Tuning an antibody Fv against a Lachnospiraceae tetratricopeptide repeat protein

The surface this binder covers is mostly helical, with a short stretch of loop, and it mixes hydrophobic side chains with polar and charged ones. It belongs to a tetratricopeptide repeat protein from Lachnospiraceae, of which the sequence below may be a single domain. The binder is an antibody Fv, made of a heavy and a light variable domain.

Target sequence: MFYYDQPADMVLYQGLALRELGDEKGACACFNSLLDYGERHLEDRPQVDYFAVSLPDFLVFEEDRTLADQVHCHYLMGLACFGYGRKEEASRAFRRALELDHSHLNCRIYLEMAEETAG

Starting design: VH: EVQLVESGGGLVQPGRSLRLSCTASGFTISDDWMSWVRQAPGKGLEWVAEIRDELNNYHTEYAESVKGRFTISRDDSKSIVYLQMNSLRTEDTALYYCTRRVLTIDKDDDDYRNYMDVWGKGTTVTVSS VL: DIQMTQSPSSVSASVGDRVTITCRASQSTYGLLNWYQQKPGKAPKLLIYAAKKLQSGVPSRFSGSGSGTDFTLTISSLQPEDFASYFCQQVFSRRLTFGGGTKVEME

A model of the two together, with the target as the first chain:
Amino acid sequence: MFYYDQPADMVLYQGLALRELGDEKGACACFNSLLDYGERHLEDRPQVDYFAVSLPDFLVFEEDRTLADQVHCHYLMGLACFGYGRKEEASRAFRRALELDHSHLNCRIYLEMAEETAG
Amino acid sequence: EVQLVESGGGLVQPGRSLRLSCTASGFTISDDWMSWVRQAPGKGLEWVAEIRDELNNYHTEYAESVKGRFTISRDDSKSIVYLQMNSLRTEDTALYYCTRRVLTIDKDDDDYRNYMDVWGKGTTVTVSS
Amino acid sequence: DIQMTQSPSSVSASVGDRVTITCRASQSTYGLLNWYQQKPGKAPKLLIYAAKKLQSGVPSRFSGSGSGTDFTLTISSLQPEDFASYFCQQVFSRRLTFGGGTKVEME
């Protein structure tokens, strides 16, 4: 519950801190929450709030929201894989997200980190 | 000795209910995810349901073929996992395994363990007229 | 749900043969794929986890490879105790799925 309301990179760092403290189960729980969110929401399409926008804007923003949600899901799956120590899988997830949005800053940062340690 | 022992299988008519139990010994289940996997005679393995530990809010998941009919639950104080099977169908006929799913990260970043390591011998459920 | 298509469904082989079994996922499993061995009348036994990591106590003639959606289990030199059924399993999604299985039998 609490983890779904936090920024994704904060959840990653909480898991990494727990691993440094030797709490492997707690670390896994943090990374599991990122993976679950990404996997679950990659299948779901976001609903557009038609009370909030005009119809022309609604149609345009629906496509942009779908793409942005897919980028976010791949980013979260990349973060989870990064936390597990699965650097090659993390890189693939981040690259997938960057294929959809070349300007996603955090994906670029974490992709560089994953590829530096994959060696 | 780490063991899982399933019980509660039997012969039942379609539309009836059955409750399977899985008793763990040699370890406590409180930190583990627990699953049911079934195997119809002469067929492959089919994952049925899973219940996570407390850290993962006891989250449950079900195969689509059983969702709404089966309920997985656990009693960590007794080290028992249950599968309540309602509205049974002939296609539910199978050997039902209880299994423990390990999820751990050791000090080596490359060694994420996520697999089913302990299996029971299974209990047979036959749904027939 | 992620479908796991395993092939072949059976293979006849002799001791000493190299056996290759493939598993294809309908979408990326992010390398979260396991291989199990099952002998008749027995529960499955883990061989490989995370696509290519060998479980403790499993002979080195077993190896796993692959990434993304395509995965392979290889037995480099088949031994008499290796006649069994083999199953892949993805553990990426919240609903786990197994491949249909491959029976390795003596010709």
């Amino acid at each position: 519950m609490f983890y779904y309301d936090q920024p994704a990179d904060m959840v990653l760092y909480q898991g990494l801190a727990l691993r440094e403290l030797g709490d492997e189960k707690g670390a896994c729980a943090c990374f599991n929450s990122l993976l679950d969110y990404g996997e679950r929401h990659l299948e779901d399409r976001p609903q557009v709030d038609y009370f909030a926008v005009s119809l022309p804007d609604f149609l345009v923003f629906e496509e942009d929201r779908t793409l942005a949600d897919q980028v976010h899901c791949h980013y979260l799956m990349g973060l989870a894989c990064f936390g597990y120590g699965r650097k090659e899988e993390a890189s693939r997830a981040f690259r997938r997200a960057l294929e959809l949005d070349h300007s996603h800053l955090n994906c670029r940062i974490y992709l560089e980190m994953a590829e530096e340690t994959a060696g | 000795e780490v063991q899982l022992v399933e019980s509660g299988g039997g012969l039942v008519q379609p539309g009836r209910s059955l409750r399977l139990s899985c008793t763990a010994s040699g370890f406590t289940i409180s930190d583990d995810w627990m699953s049911w996997v079934r195997q119809a005679p002469g067929k492959g393995l089919e994952w049925v349901a899973e219940i996570r530990d407390e850290l993962n809010n006891y989250h449950t998941e079900y195969a689509e073929s059983v969702k709404g009919r089966f309920t997985i639950s656990r009693d960590d104080s007794k080290s028992i996992v249950y599968l309540q099977m309602n509205s049974l169908r002939t296609e539910d006929t199978a050997l039902y395994y209880c299994t423990r799913r390990v999820l751990t990260i050791d000090k080596d970043d490359d060694d994420y363990r996520n697999y089913m390591d302990v299996w029971g011998k299974g209990t047979t459920v036959t749904v027939s007229s | 749900d992620i479908q796991m298509t395993q092939s072949p469904s059976s293979v006849s082989a002799s001791v000493g043969d190299r056996v290759t079994i493939t598993c294809r996922a309908s979408q990326s499993t992010y390398g979260l794929l396991n291989w199990y061995q099952q002998k008749p009348g027995k529960a499955p036994k883990l061989l490989i986890y995370a696509a290519k990591k060998l479980q403790s106590g499993v002979p080195s003639r077993f190896s796993g490879s692959g990434s993304g959606t395509d995965f392979t289990l290889t037995i480099s030199s088949l031994q008499p105790e290796d006649f069994a059924s083999y199953f892949c399993q993805q553990v990426f999604s919240r609903r786990l799925t197994f491949g249909g299985g491959t029976k390795v039998e003596m010709e």

Binder residues are marked heavy or light and are numbered sequentially along each chain, not by an antibody scheme. Residues with no chain label belong to the target. All the structures, and every rise or fall in binding, come from computation and have not been checked by experiment. Each variant is built on the current lead and ranked against it, beginning with the starting design.

Q: Light Y30, in CDR-L1, rests against the target's M77, C81, E89 and A93. Gain, loss or no change from light Y30->R?

A: A large predicted loss. The variant cannot be placed reliably on the target, so its contacts are unknown. Arginine might seem a good partner for E89, but the rest of this patch is largely nonpolar and probably suits an aromatic ring better than a flexible, charged chain. The starting design remains the current lead.

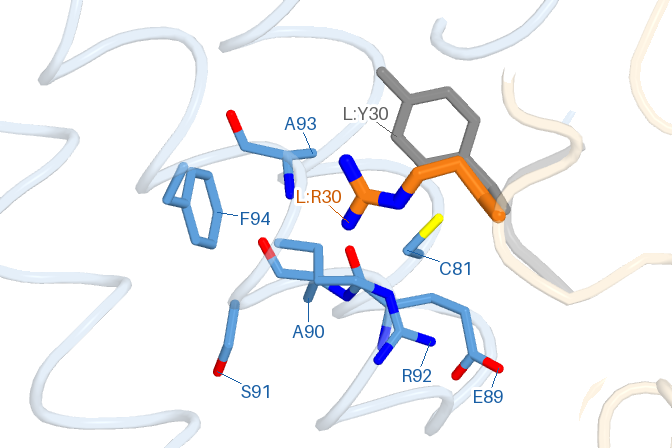
Light Y30->R is laid onto the earlier design's pose, with the old side chain in gray, the new one in orange, and target residues including C81, E89 and A93 in blue. The close-ups each come from a single predicted structure, whose polar contacts are dashed; the text follows the consensus of the predictions, so the two can differ.

Q: Heavy I105, in CDR-H3, sits among the target's R19, C28, F31 and Y84. Heavy I105->F: keep or toss, binding-wise?

A: Toss; predicted binding worsens sharply, and no dependable model of the complex emerges. Both side chains are hydrophobic, so the likely trouble is shape. A space that fits branched isoleucine may have no room for a larger, rigid ring.

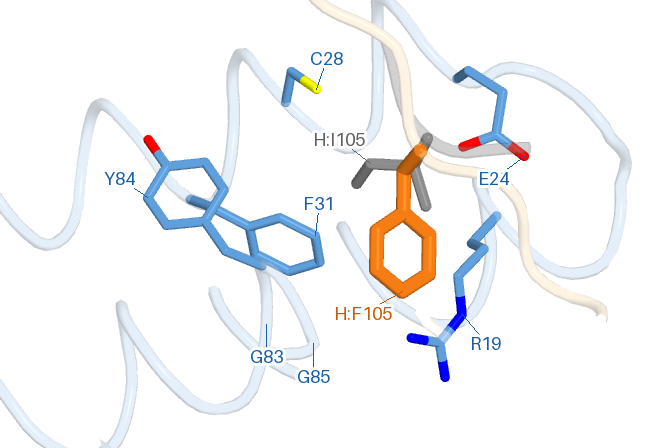
Heavy I105->F is shown with target residues including R19, C28, F31 and Y84.

Q: Heavy Y112, also in CDR-H3, lies against the target's Y84 and R86. Can I order heavy Y112->L without worrying about losing binding?

A: No, binding is expected to drop steeply, and tyrosine stays. How this variant would sit on the target is unclear. A flat ring can pack against both another aromatic and the guanidinium group of arginine, and leucine probably cannot supply that broad face.

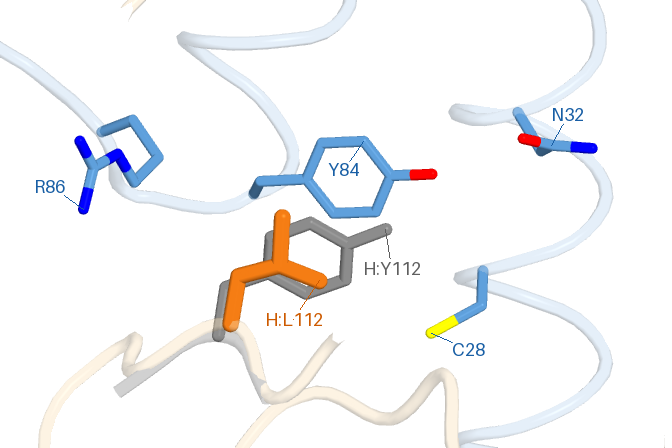
Heavy Y112->L is shown with the target's C28, N32, Y84 and R86.

Q: Heavy N56, in CDR-H2, only grazes the target's A29 and N32. Does heavy N56->L affect how the binder binds the target?

A: It seems to: predicted binding weakens greatly, and the change is dropped. There is no trustworthy pose to inspect, and such slight original contacts do not explain so large an effect. Asparagine may help shape the loop, or suit the polar surroundings of N32 better than leucine does.

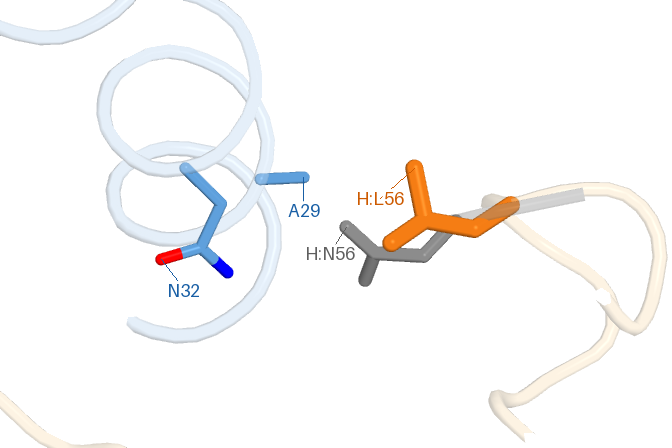
Heavy N56->L is laid onto the earlier design's pose beside the target's A29 and N32.

Q: Heavy Y112 leans on the target's Y84 and R86, while light L32, in CDR-L1, just brushes L35. Gain, loss or no change from heavy Y112->F + light L32->P?

A: A predicted gain, and this variant becomes the current lead. Heavy F112 still meets Y84 and R86, and light P32 makes faint contact with R86. Nearby, light T29 gains a backbone hydrogen bond to R92, and light Y30 trades packing on E89 for H74 and R92. Light F92 loses its contact with E39.

Set beside the leucine result, this suggests that heavy position 112 needs the ring more than the hydroxyl. Proline restricts the backbone and may settle CDR-L1 into a useful shape. The changes come together, however, so neither can take the credit alone.

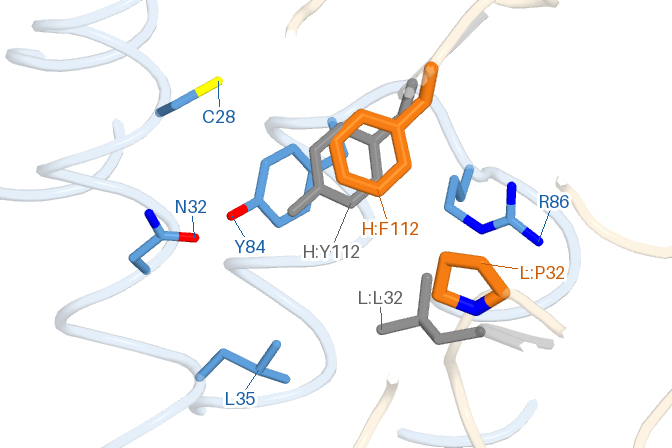
Heavy Y112->F + light L32->P is shown with the target's C28, N32, L35, Y84 and R86.

Q: Heavy R52, in CDR-H2, forms a salt bridge with the target's D36. Heavy R52->I: keep or toss?

A: Toss; modelled binding is far worse, with no convincing placement of the binder. Isoleucine is short and uncharged and cannot form the bridge, which probably leaves the carboxylate of D36 short of a partner.

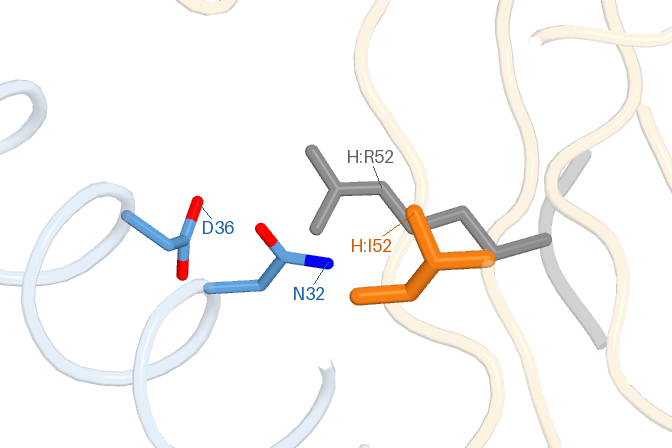
Heavy R52->I is shown with the target's N32 and D36.

Q: Light Y30 now hydrogen-bonds to the target's H74 and packs against H74, M77, R92 and A93. Light S93, in CDR-L3, hardly reaches E39. Can I order light Y30->R + light S93->R without risking binding?

A: No, binding is predicted to fall a long way, so the current lead stands. The complex is too uncertain to show whether light R93 pairs with E39. Arginine at light position 30 does badly by itself in the starting design and may be enough to explain this result, which leaves the effect of the second change unknown.

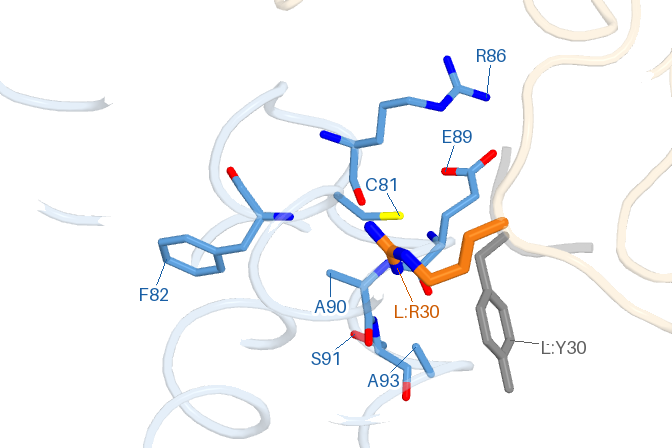
Light Y30->R is laid onto the earlier design's pose near target residues including C81, R86, E89 and A93.

Q: Light F92, in CDR-L3, makes hydrophobic contact with the target's L35 and M77. Does light F92->V affect binding?

A: It seems to: predicted binding improves, and the variant takes over as the current lead. Light V92 rests against E39 instead. Its neighbour, light S93, gains packing on L35 and a hydrogen bond to D36, while light S28 gains a hydrogen bond to R92. The smaller side chain may let the light chain's loops settle more closely, repaying the loss of the ring's own contacts.

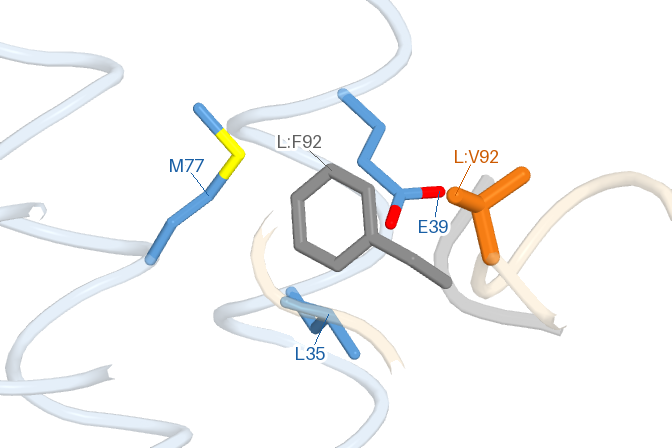
Light F92->V is shown with the target's L35, E39 and M77.

Q: Light Y30 retains its hydrogen bond to H74 and its packing against H74, M77, R92 and A93. Gain, loss or no change from light Y30->P?

A: A large computed loss, so tyrosine is kept. Light P30 touches L35, M77 and C81 and makes a backbone hydrogen bond to R86. The bond to H74 is gone, though, as is the backbone bond from light T29 to R92. Proline is nonpolar but lacks tyrosine's reach and hydroxyl, and its new contacts apparently do not make up the difference.

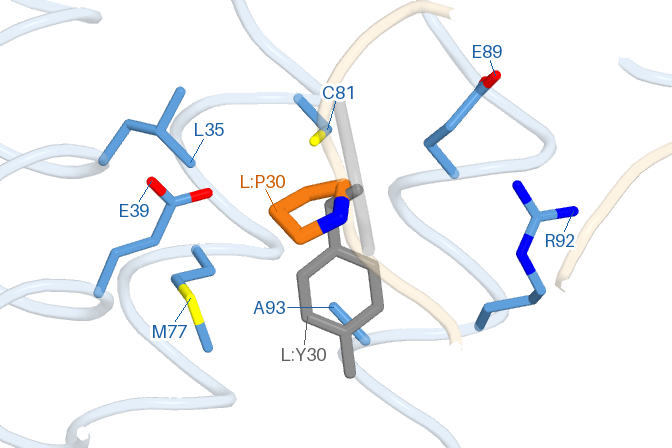
Light Y30->P is shown with target residues including L35, M77, C81 and R92.

Q: Light P32 sits against the target's R86 in the current lead. Light P32->Y: keep or toss, binding-wise?

A: Toss; binding is predicted to be much poorer, and no reliable arrangement of the complex is found. Tyrosine could in principle stack on arginine. Here its bulk may crowd a position that accommodates leucine or proline, and any backbone restraint from proline is also lost.

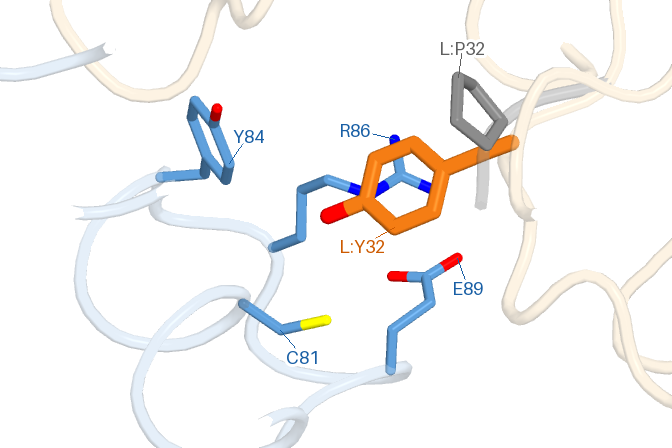
Light P32->Y is laid onto the earlier design's pose with the target's C81, Y84, R86 and E89.

Q: Heavy L103, in CDR-H3, presses against the target's C28. Can I order heavy L103->N without worrying about losing binding?

A: Yes, binding is expected to improve, and this becomes the current lead. Heavy N103 hydrogen-bonds to N32. Heavy K107 gains contact with E24, heavy F112 gains contact with C28, and light G31 makes a backbone hydrogen bond to R86, although heavy L55 lets go of A29. The likely benefit is that one amide gives another a matching polar partner, with small adjustments following across the interface.

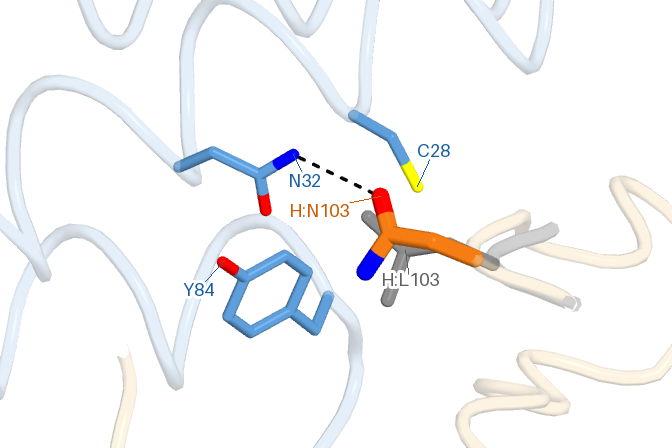
Heavy L103->N is shown with the target's C28, N32 and Y84.

Q: Heavy K107, in CDR-H3, hydrogen-bonds to the backbone of the target's E20 and lies along E24. Does heavy K107->Q affect binding?

A: It doesn't appear to. Predicted binding is about the same, and the current lead keeps its lysine. Heavy Q107 still lies along E24 and makes a backbone hydrogen bond with it in place of the bond to E20. Despite the acidic neighbours, a long polar side chain seems sufficient here without a positive charge.

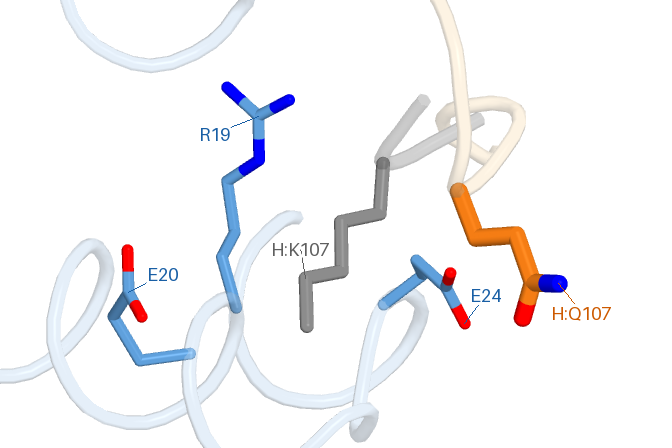
Heavy K107->Q is shown with the target's R19, E20 and E24.

Q: Heavy W33, in CDR-H1, is packed against the target's N32. Gain, loss or no change from heavy W33->R?

A: A large predicted loss, and tryptophan stays. Heavy R33 makes only glancing contact with N32, and the binder shifts on the target. The broad, rigid indole probably helps set the binder's position in a way that flexible arginine cannot.

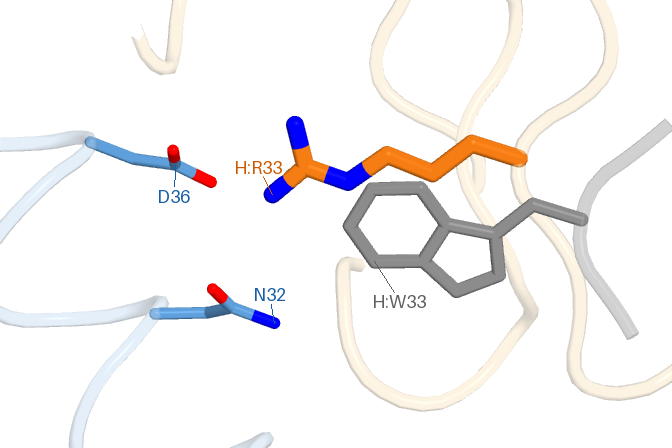
Heavy W33->R is shown with the target's N32 and D36.

Q: Light Y30 still engages H74, M77, R92 and A93. Light S93 now packs against L35 and D36 and hydrogen-bonds to D36 and E39. Light Y30->K + light S93->A: keep or toss?

A: Toss; computed binding worsens greatly, and the pose is too uncertain to read. Lysine removes a ring whose other replacements also fare badly, while alanine removes a hydroxyl suited to the two acidic residues. Either or both could be responsible.

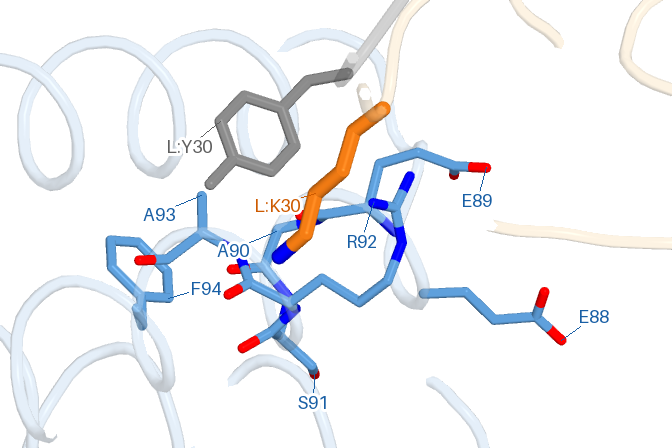
Light Y30->K is laid onto the earlier design's pose near target residues including E89, R92 and A93.

The best design overall carries heavy L103->N + heavy Y112->F + light L32->P + light F92->V. Its predicted binding is far better than that of the starting design, and its interface is modelled with confidence.

Final design: VH: EVQLVESGGGLVQPGRSLRLSCTASGFTISDDWMSWVRQAPGKGLEWVAEIRDELNNYHTEYAESVKGRFTISRDDSKSIVYLQMNSLRTEDTALYYCTRRVNTIDKDDDDFRNYMDVWGKGTTVTVSS VL: DIQMTQSPSSVSASVGDRVTITCRASQSTYGPLNWYQQKPGKAPKLLIYAAKKLQSGVPSRFSGSGSGTDFTLTISSLQPEDFASYFCQQVVSRRLTFGGGTKVEME

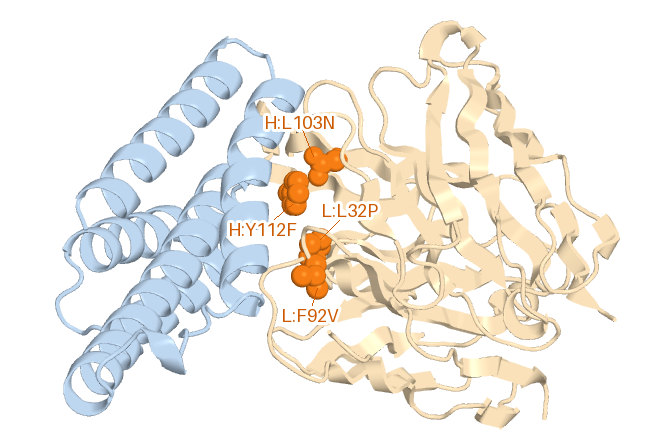
The whole final complex is shown with the target in pale blue, the binder in pale orange, and the side chains that differ from the start as orange spheres.

On the heavy chain, the predictions favor hydrophobic side chains of the right shape around the target's C28, F31 and Y84: isoleucine at heavy 105, and an aromatic ring at heavy 112 that also meets R86. Around N32 they favor tryptophan at heavy 33 for packing and asparagines at heavy 56 and 103, both of which hydrogen-bond to it in the final model. Arginine at heavy 52 supplies the salt bridge to D36, while heavy 107 accepts either lysine or glutamine.

On the light chain, they favor tyrosine at light 30, reaching H74, M77, R92 and A93, with compact residues nearby. These are valine at light 92, proline at light 32 against R86, and serine at light 93 bonding to D36 and E39, although no variant isolates the serine's contribution or proline's advantage over leucine.

The predictions argue against a positive charge or proline at light 30, arginine at heavy 33, bulky rings at heavy 105 or light 32, and aliphatic replacements at heavy 52, 56 or 112. Added bulk or hydrophobicity is no general recipe on this surface, where the favored side chains fit the available space and give the target's polar groups a partner.